Mutating a minibinder against an N-acetyltransferase domain-containing protein

The target was an N-acetyltransferase domain-containing protein from Pteriomorphia.

Target sequence: MLLKESRPFITSLPMVDTLVTGKHVIIDYMTERQFSETYLMIQEAAERGDGFGVDEFLNENLFREELIGSDCFVITCKETGELLASFMLAVSKFYRGASSVVDPFIIVKSTARGQGLGLFAMLKAIDFSKRLGYEAMYVDTFTNNVALLHILKKIGGFQQVGLLPVGGKMKNGEIVGSVIFYMELSNDCT

Starting binder sequence: MRFSEAEKKALKKQFRKLLPEFKEIEEKSPDEITPEERAFLEAFEAFADFLRRYDAFLLNRFLRAD

Predicted complex (target, then binder):
Amino acid sequence: MLLKESRPFITSLPMVDTLVTGKHVIIDYMTERQFSETYLMIQEAAERGDGFGVDEFLNENLFREELIGSDCFVITCKETGELLASFMLAVSKFYRGASSVVDPFIIVKSTARGQGLGLFAMLKAIDFSKRLGYEAMYVDTFTNNVALLHILKKIGGFQQVGLLPVGGKMKNGEIVGSVIFYMELSNDCT
Amino acid sequence: MRFSEAEKKALKKQFRKLLPEFKEIEEKSPDEITPEERAFLEAFEAFADFLRRYDAFLLNRFLRAD
Repeated sequence: MLLKESRPFITSLPMVDTLVTGKHVIIDYMTERQFSETYLMIQEAAERGDGFGVDEFLNENLFREELIGSDCFVITCKETGELLASFMLAVSKFYRGASSVVDPFIIVKSTARGQGLGLFAMLKAIDFSKRLGYEAMYVDTFTNNVALLHILKKIGGFQQVGLLPVGGKMKNGEIVGSVIFYMELSNDCT
Repeated sequence: MRFSEAEKKALKKQFRKLLPEFKEIEEKSPDEITPEERAFLEAFEAFADFLRRYDAFLLNRFLRAD
């Protein structure tokens, strides 16, 4: 039996789109420089206890190693080139066997919040996961990540399938739970 | 196996040279794709998947025009 063969890639990038605010953005594959900037955004969020645990990614090289085999994208301001948000699509660690289940990571630059980028990035993550041949998505998040929980509720189609009472540790020492959502991604629904 | 920067640049050139043909064939209706064209699509996707697994950003580098 052959394991999952080749995964397709996104051929339609760079892509121009428009946020709900009217701001024009470009979606493209992440460069190494943009990865370094994304890592700093994640470190900042972890310092605030905002969606990432303390020491979750101890250094940039460990994070880079975690992303081998993943598909990583950025959303930049079309006018200025500023990195606004990143989303990374990895094979889910909750899945055992062939790699048909995706785990999305999303981070919005703190100064770019309030423009609907979180919802925008999540919708792109879902669409791109379908194009990449994934059949399902598991999203896990901390129980205190109100922004992402709101986004998942707004999108719809996510079913809560689990709760880990000990999900992560915040910088202040607080233990938070991790809630797990499931969405079926049908590549054949049409 | 490790590729030098010179080898990566040469591979990127070949990848970029073939990419338009890949896109053109991929847009065809399944009934219009010849067996030779399908073999090309499959080989190109396999190579892209190899690049994806080589390190975190080699495929990204090849897919970007810069």

All structures and binding effects described here were computed, and only experiments could confirm them.

The first trial, A46K/A48I/R52V/L63I, was strongly disfavored by the calculation. Binder R52 had hydrogen-bonded to the backbone of target R7 and P8 and formed a salt bridge with target D71, which a valine side chain cannot do. No reliable binding pose emerged, so blaming that loss remained an inference. The starting design stayed the parent sequence.

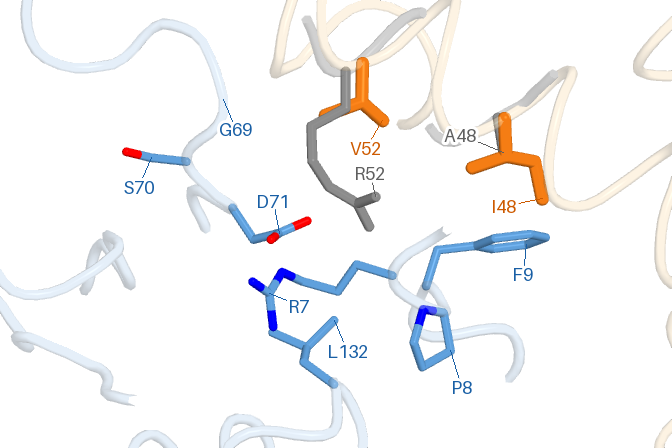
R52V and A48I on the parent's pose near target R7, P8, F9 and D71, with old side chains gray, new ones orange and target residues blue. Dashes in these pictures mark polar contacts in a single prediction; the text goes by what most predictions agree on, which may be fewer bonds.

E45D/A46M/R52K/R64K was expected to leave affinity about unchanged and was not kept. Binder K52 and K64 preserved the salt bridges to target D71 and D28, respectively, but lost hydrogen bonds to the backbone of target R7 and Y29. New salt bridges, including one from binder D45 to target R7, may have compensated.

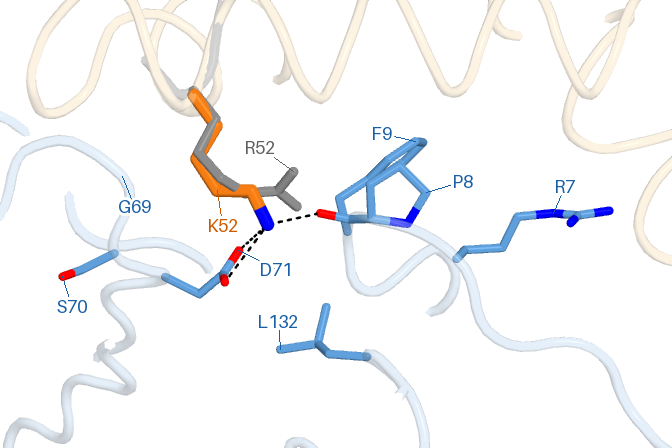
R52K beside target R7, P8, G69 and D71.

The calculation heavily disfavored L19R/L63I/R64F and could not place the binder reliably. Binder L19 and L63 had rested against target F9, where a charge or a differently branched side chain might fit poorly. Phenylalanine at binder position 64 also could not pair with the negative charge of target D28.

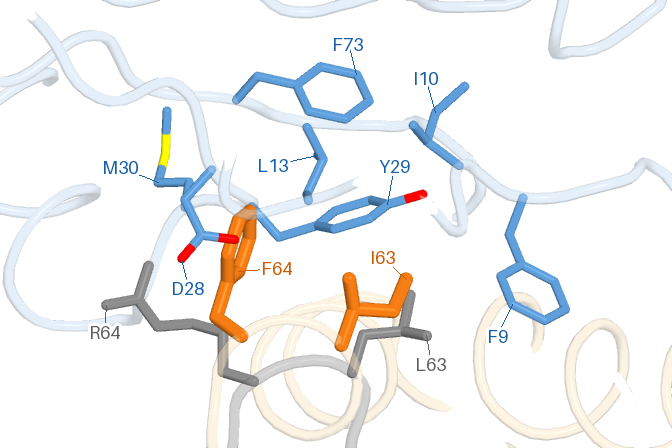
R64F and L63I on the parent's pose, with target F9, D28 and Y29.

L19A/A56N/F57Y/L63I was expected to reduce affinity sharply. In the parent's loop, A56 had touched target R64, L67 and I68, while F57 lay against a patch including target M30 and F35. Added polar groups may have suited this largely hydrophobic surface badly, though no dependable structure was available to show it.

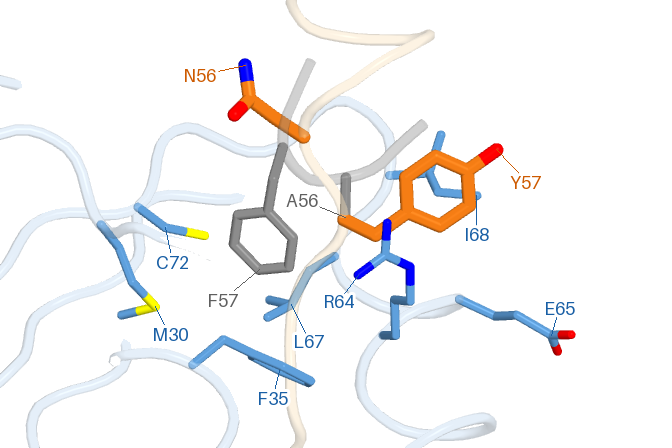
F57Y and A56N on the parent's pose, with target M30, F35 and L67.

K23Y/D49Q/R53V was also strongly disfavored, and its placement was uncertain. Binder K23, in the first helix, and D49, in the second, had hydrogen-bonded to the backbone of target T11 and R7, respectively. Such bonds depend on side-chain reach and geometry, which both replacements altered.

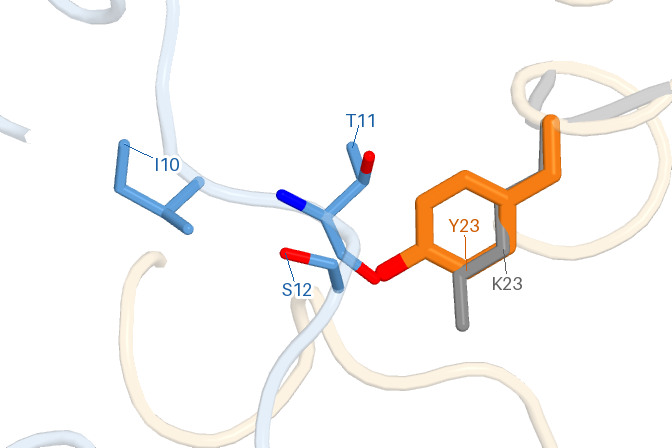
K23Y on the parent's pose, with target I10, T11 and S12.

For F22W/E26K/R64K, a large reduction in affinity was expected. Binder W22 still lay against target F9 and T11, but K26 lost a glancing contact with T11. Binder K64 kept the salt bridge to target D28 while losing contact with Y29. Since R64K had been tolerated in the second trial, these contacts did not readily explain the drop.

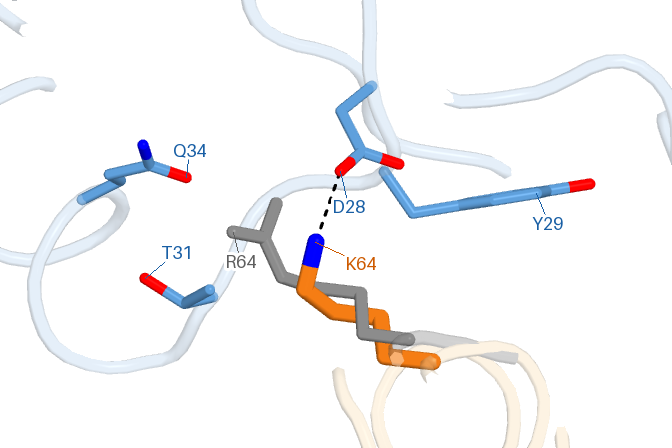
Binder R64K beside target D28, Y29 and T31.

E45I/D49N/R53E was favored by the calculation and became the parent sequence. Binder D49 had hydrogen-bonded to the backbone of target R7, whereas N49 also reached that of K4 and E5. Unlike aspartate, asparagine can donate side-chain hydrogen bonds, which plausibly suited this exposed backbone. Binder position 45 shifted from target P8 to S6, and position 53 remained peripheral. No mutation could be credited alone.

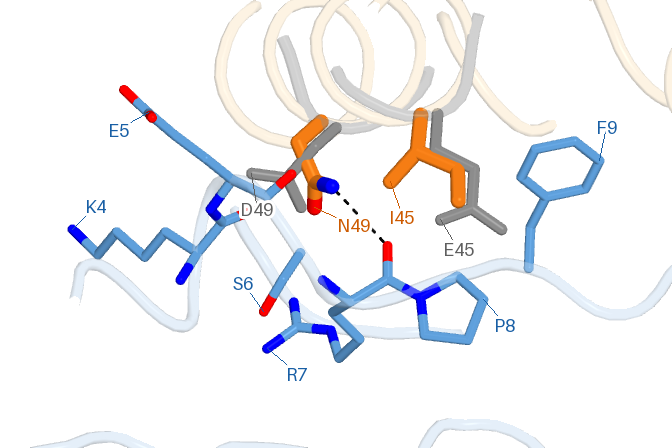
D49N and E45I along target residues K4 to F9.

A46K/N49S/A56V/N60S was expected to reduce affinity greatly relative to this new parent. The short binder S49 lost the asparagine's hydrogen bonds, while binder S60 kept the bond to the backbone of target M30 but not C72. Binder V56 added contact with target F35, apparently without offsetting those losses.

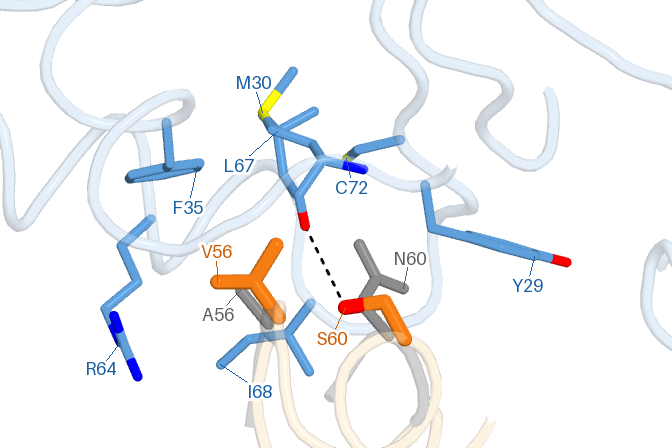
A56V and N60S near target Y29, M30, F35 and L67.

The calculation strongly disfavored E24R/N49D/E53Q/A56V. Binder R24 stayed off the target, Q53 only grazed it, and V56 kept the alanine's partners. The clearest change was at binder position 49, where aspartate lost the hydrogen bonds to target K4, E5 and R7, again suggesting that the amide mattered.

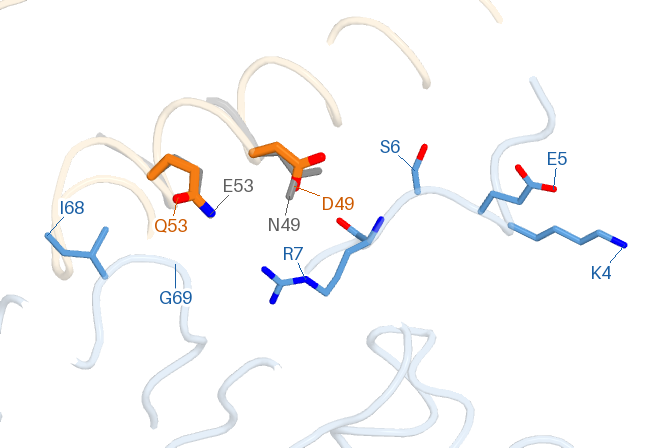
N49D and E53Q near target K4, E5, R7 and I68.

R16Q/A56V/F57L was expected to lower affinity substantially and gave no trustworthy pose. Binder R16 had made no lasting contact, which pointed tentatively to the loop. Enlarging binder A56 while shrinking its neighbor may have spoiled their joint fit against target F35, R64 and L67.

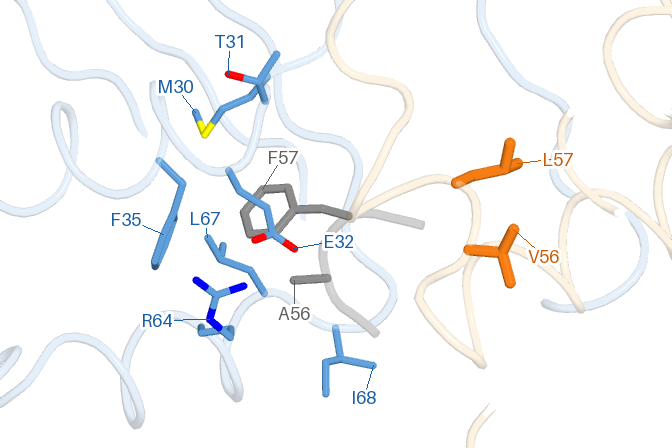
F57L and A56V on the parent's pose, with target M30, F35, R64 and L67.

E26K/A46V/N49L/E53G was heavily disfavored, with no well-defined complex. Leucine could not supply the side-chain hydrogen bonds of binder N49, and valine and glycine may have destabilized the binder's second helix.

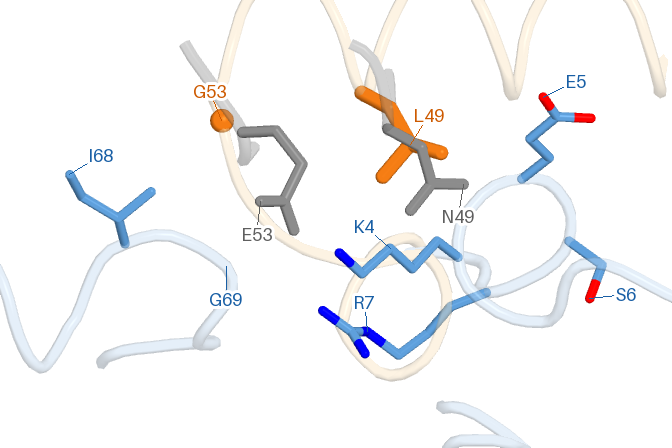
N49L and E53G on the parent's pose, with target K4, E5, R7 and G69.

F22Y/F44L/F57L/N60S was expected to enhance affinity and was carried forward as the parent sequence. Binder Y22 still covered target F9 and T11, and binder L57 retained target M30, E32, F35 and R64, so that patch did not require a ring. Binder L44 only brushed target F9, but binder F15 now reached it, and I45 gained target P8. Binder S60 stayed against target Y29 without the former hydrogen bonds. Repacking around target F9 may have outweighed that loss.

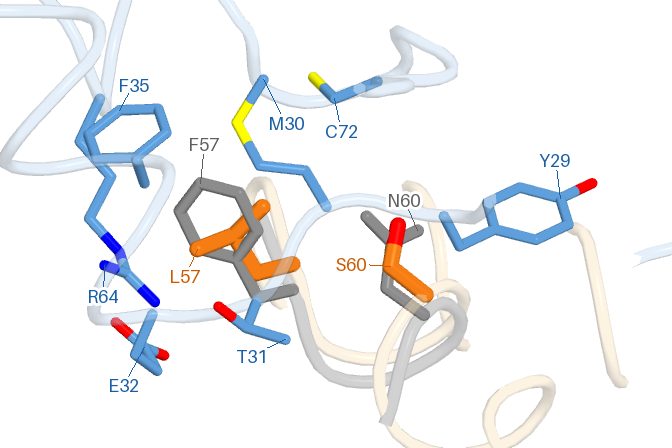
F57L and N60S beside target Y29, M30, F35 and C72.

The calculation strongly disfavored L44K/N49Q/R52K/L57R and found no convincing pose. Charged side chains replaced binder leucines near target F9 and the M30/F35 patch, where shedding water would probably be costly. The hydrogen bonds from binder positions 49 and 52 may also have suffered.

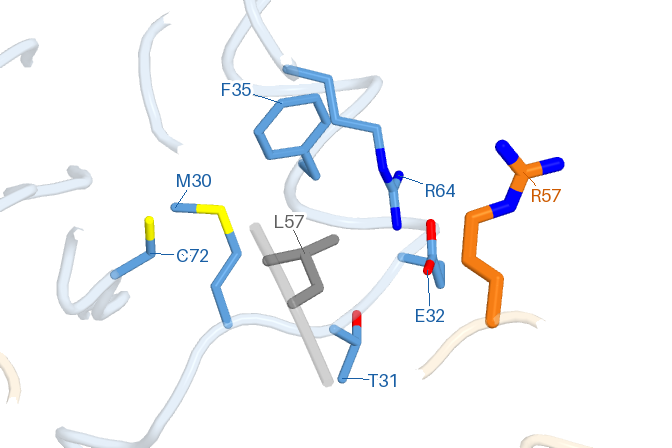
L57R on the parent's pose, with target M30, E32, F35 and R64.

With I45A/L59P/L63M, affinity was expected to fall steeply. Binder I45 had lain along target S6, R7 and P8, a stretch alanine could hardly cover. Proline may have distorted the third helix, which held binder L63 against target F9 and Y29. The pose was too uncertain to check either idea.

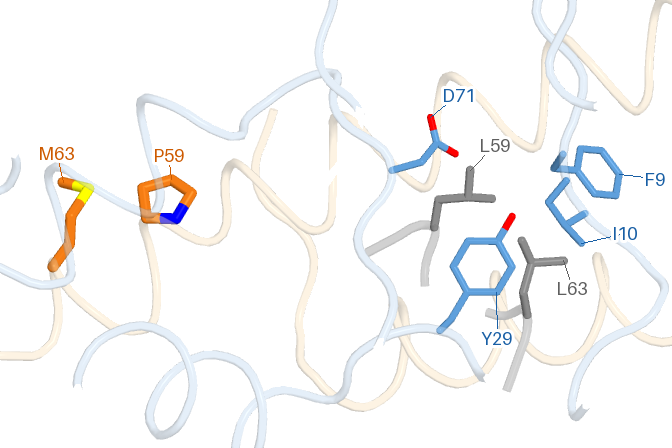
L63M and L59P on the parent's pose, with target F9, Y29 and D71.

I45F/N49D/L57F was disfavored, though less severely. Binder F45 added contact with target F9, binder D49 kept the bond to the target R7 backbone, and F57 kept the leucine's partners. Binder A56 lost contact with target R64, but otherwise the contacts offered little explanation.

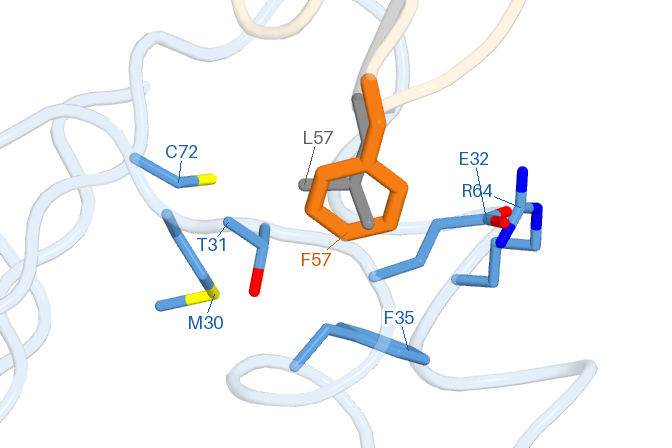
L57F beside target M30, E32, F35 and R64.

P20K/Y22F/E27A/D55E was expected to reduce affinity greatly, and the binder could not be positioned with confidence. Binder P20 and E27 had made no stable target contacts, and F22 had served in earlier parents. Lengthening binder D55 might have disturbed its salt bridge with target R64, but the cause remained unclear.

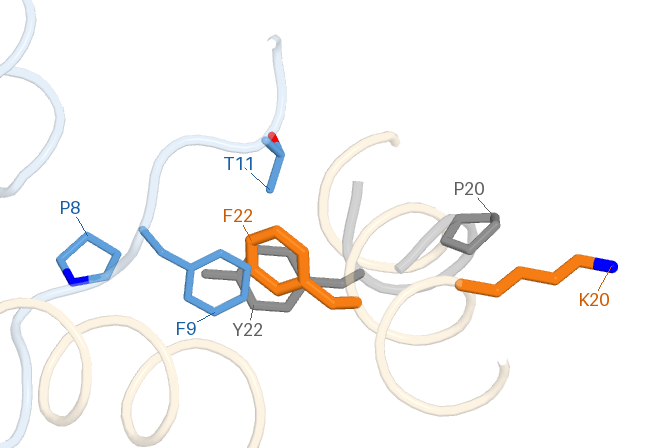
Y22F and P20K on the parent's pose, with target P8, F9 and T11.

Y22L/I45L/A48W/R52Q was strongly disfavored and yielded no reliable complex. Tryptophan was probably too large for the place of binder A48 against target F9, and neutral glutamine could not reproduce the salt bridge from binder R52 to target D71.

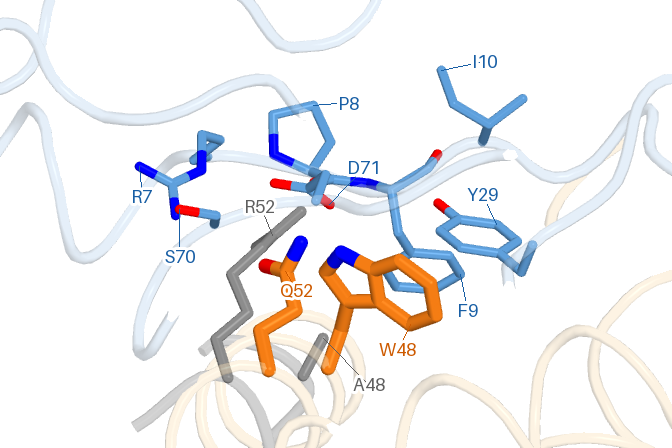
R52Q and A48W on the parent's pose, with target R7, F9 and D71.

The design most favored overall came from the twelfth trial and differed from the start by F22Y/F44L/E45I/D49N/R53E/F57L/N60S.

Final binder sequence: MRFSEAEKKALKKQFRKLLPEYKEIEEKSPDEITPEERAFLEALIAFANFLREYDALLLSRFLRAD

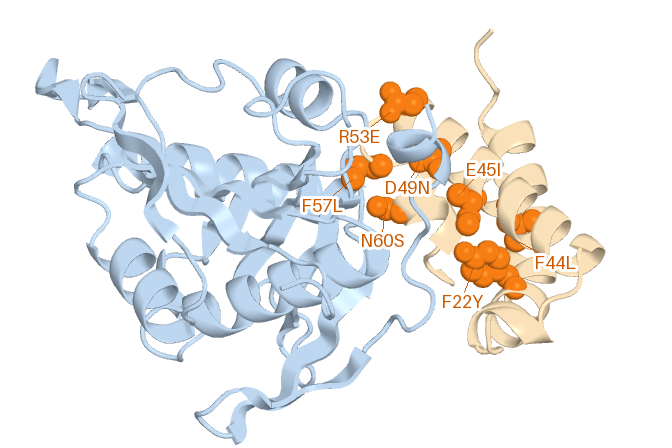
The whole final complex, with the target pale blue, the binder pale orange and side chains that differ from the start as orange spheres.

Because mutations always came in groups, the preferences at single positions were inferred. The predictions favored surrounding target F9 with the largely hydrophobic binder residues F15, L19, Y22 and L63 and a small A48, with I45 along target S6 to P8. At the second patch, around target M30, F35 and L67, they favored a small binder A56 beside a hydrophobic residue 57, where leucine and phenylalanine both fitted.

Among polar contacts, the predictions favored binder N49 and R52 against the target backbone around R7, and positive charges at binder positions 52 and 64 facing target D71 and D28. Acidic binder E53 and D55 paired with target K4 and R64 in the final model. The calculation disfavored combinations that put charge into the hydrophobic patches, enlarged binder A48 or A56, replaced N49 or L63, neutralized positions 52 or 64, or introduced glycine or proline into the binder's interface helices.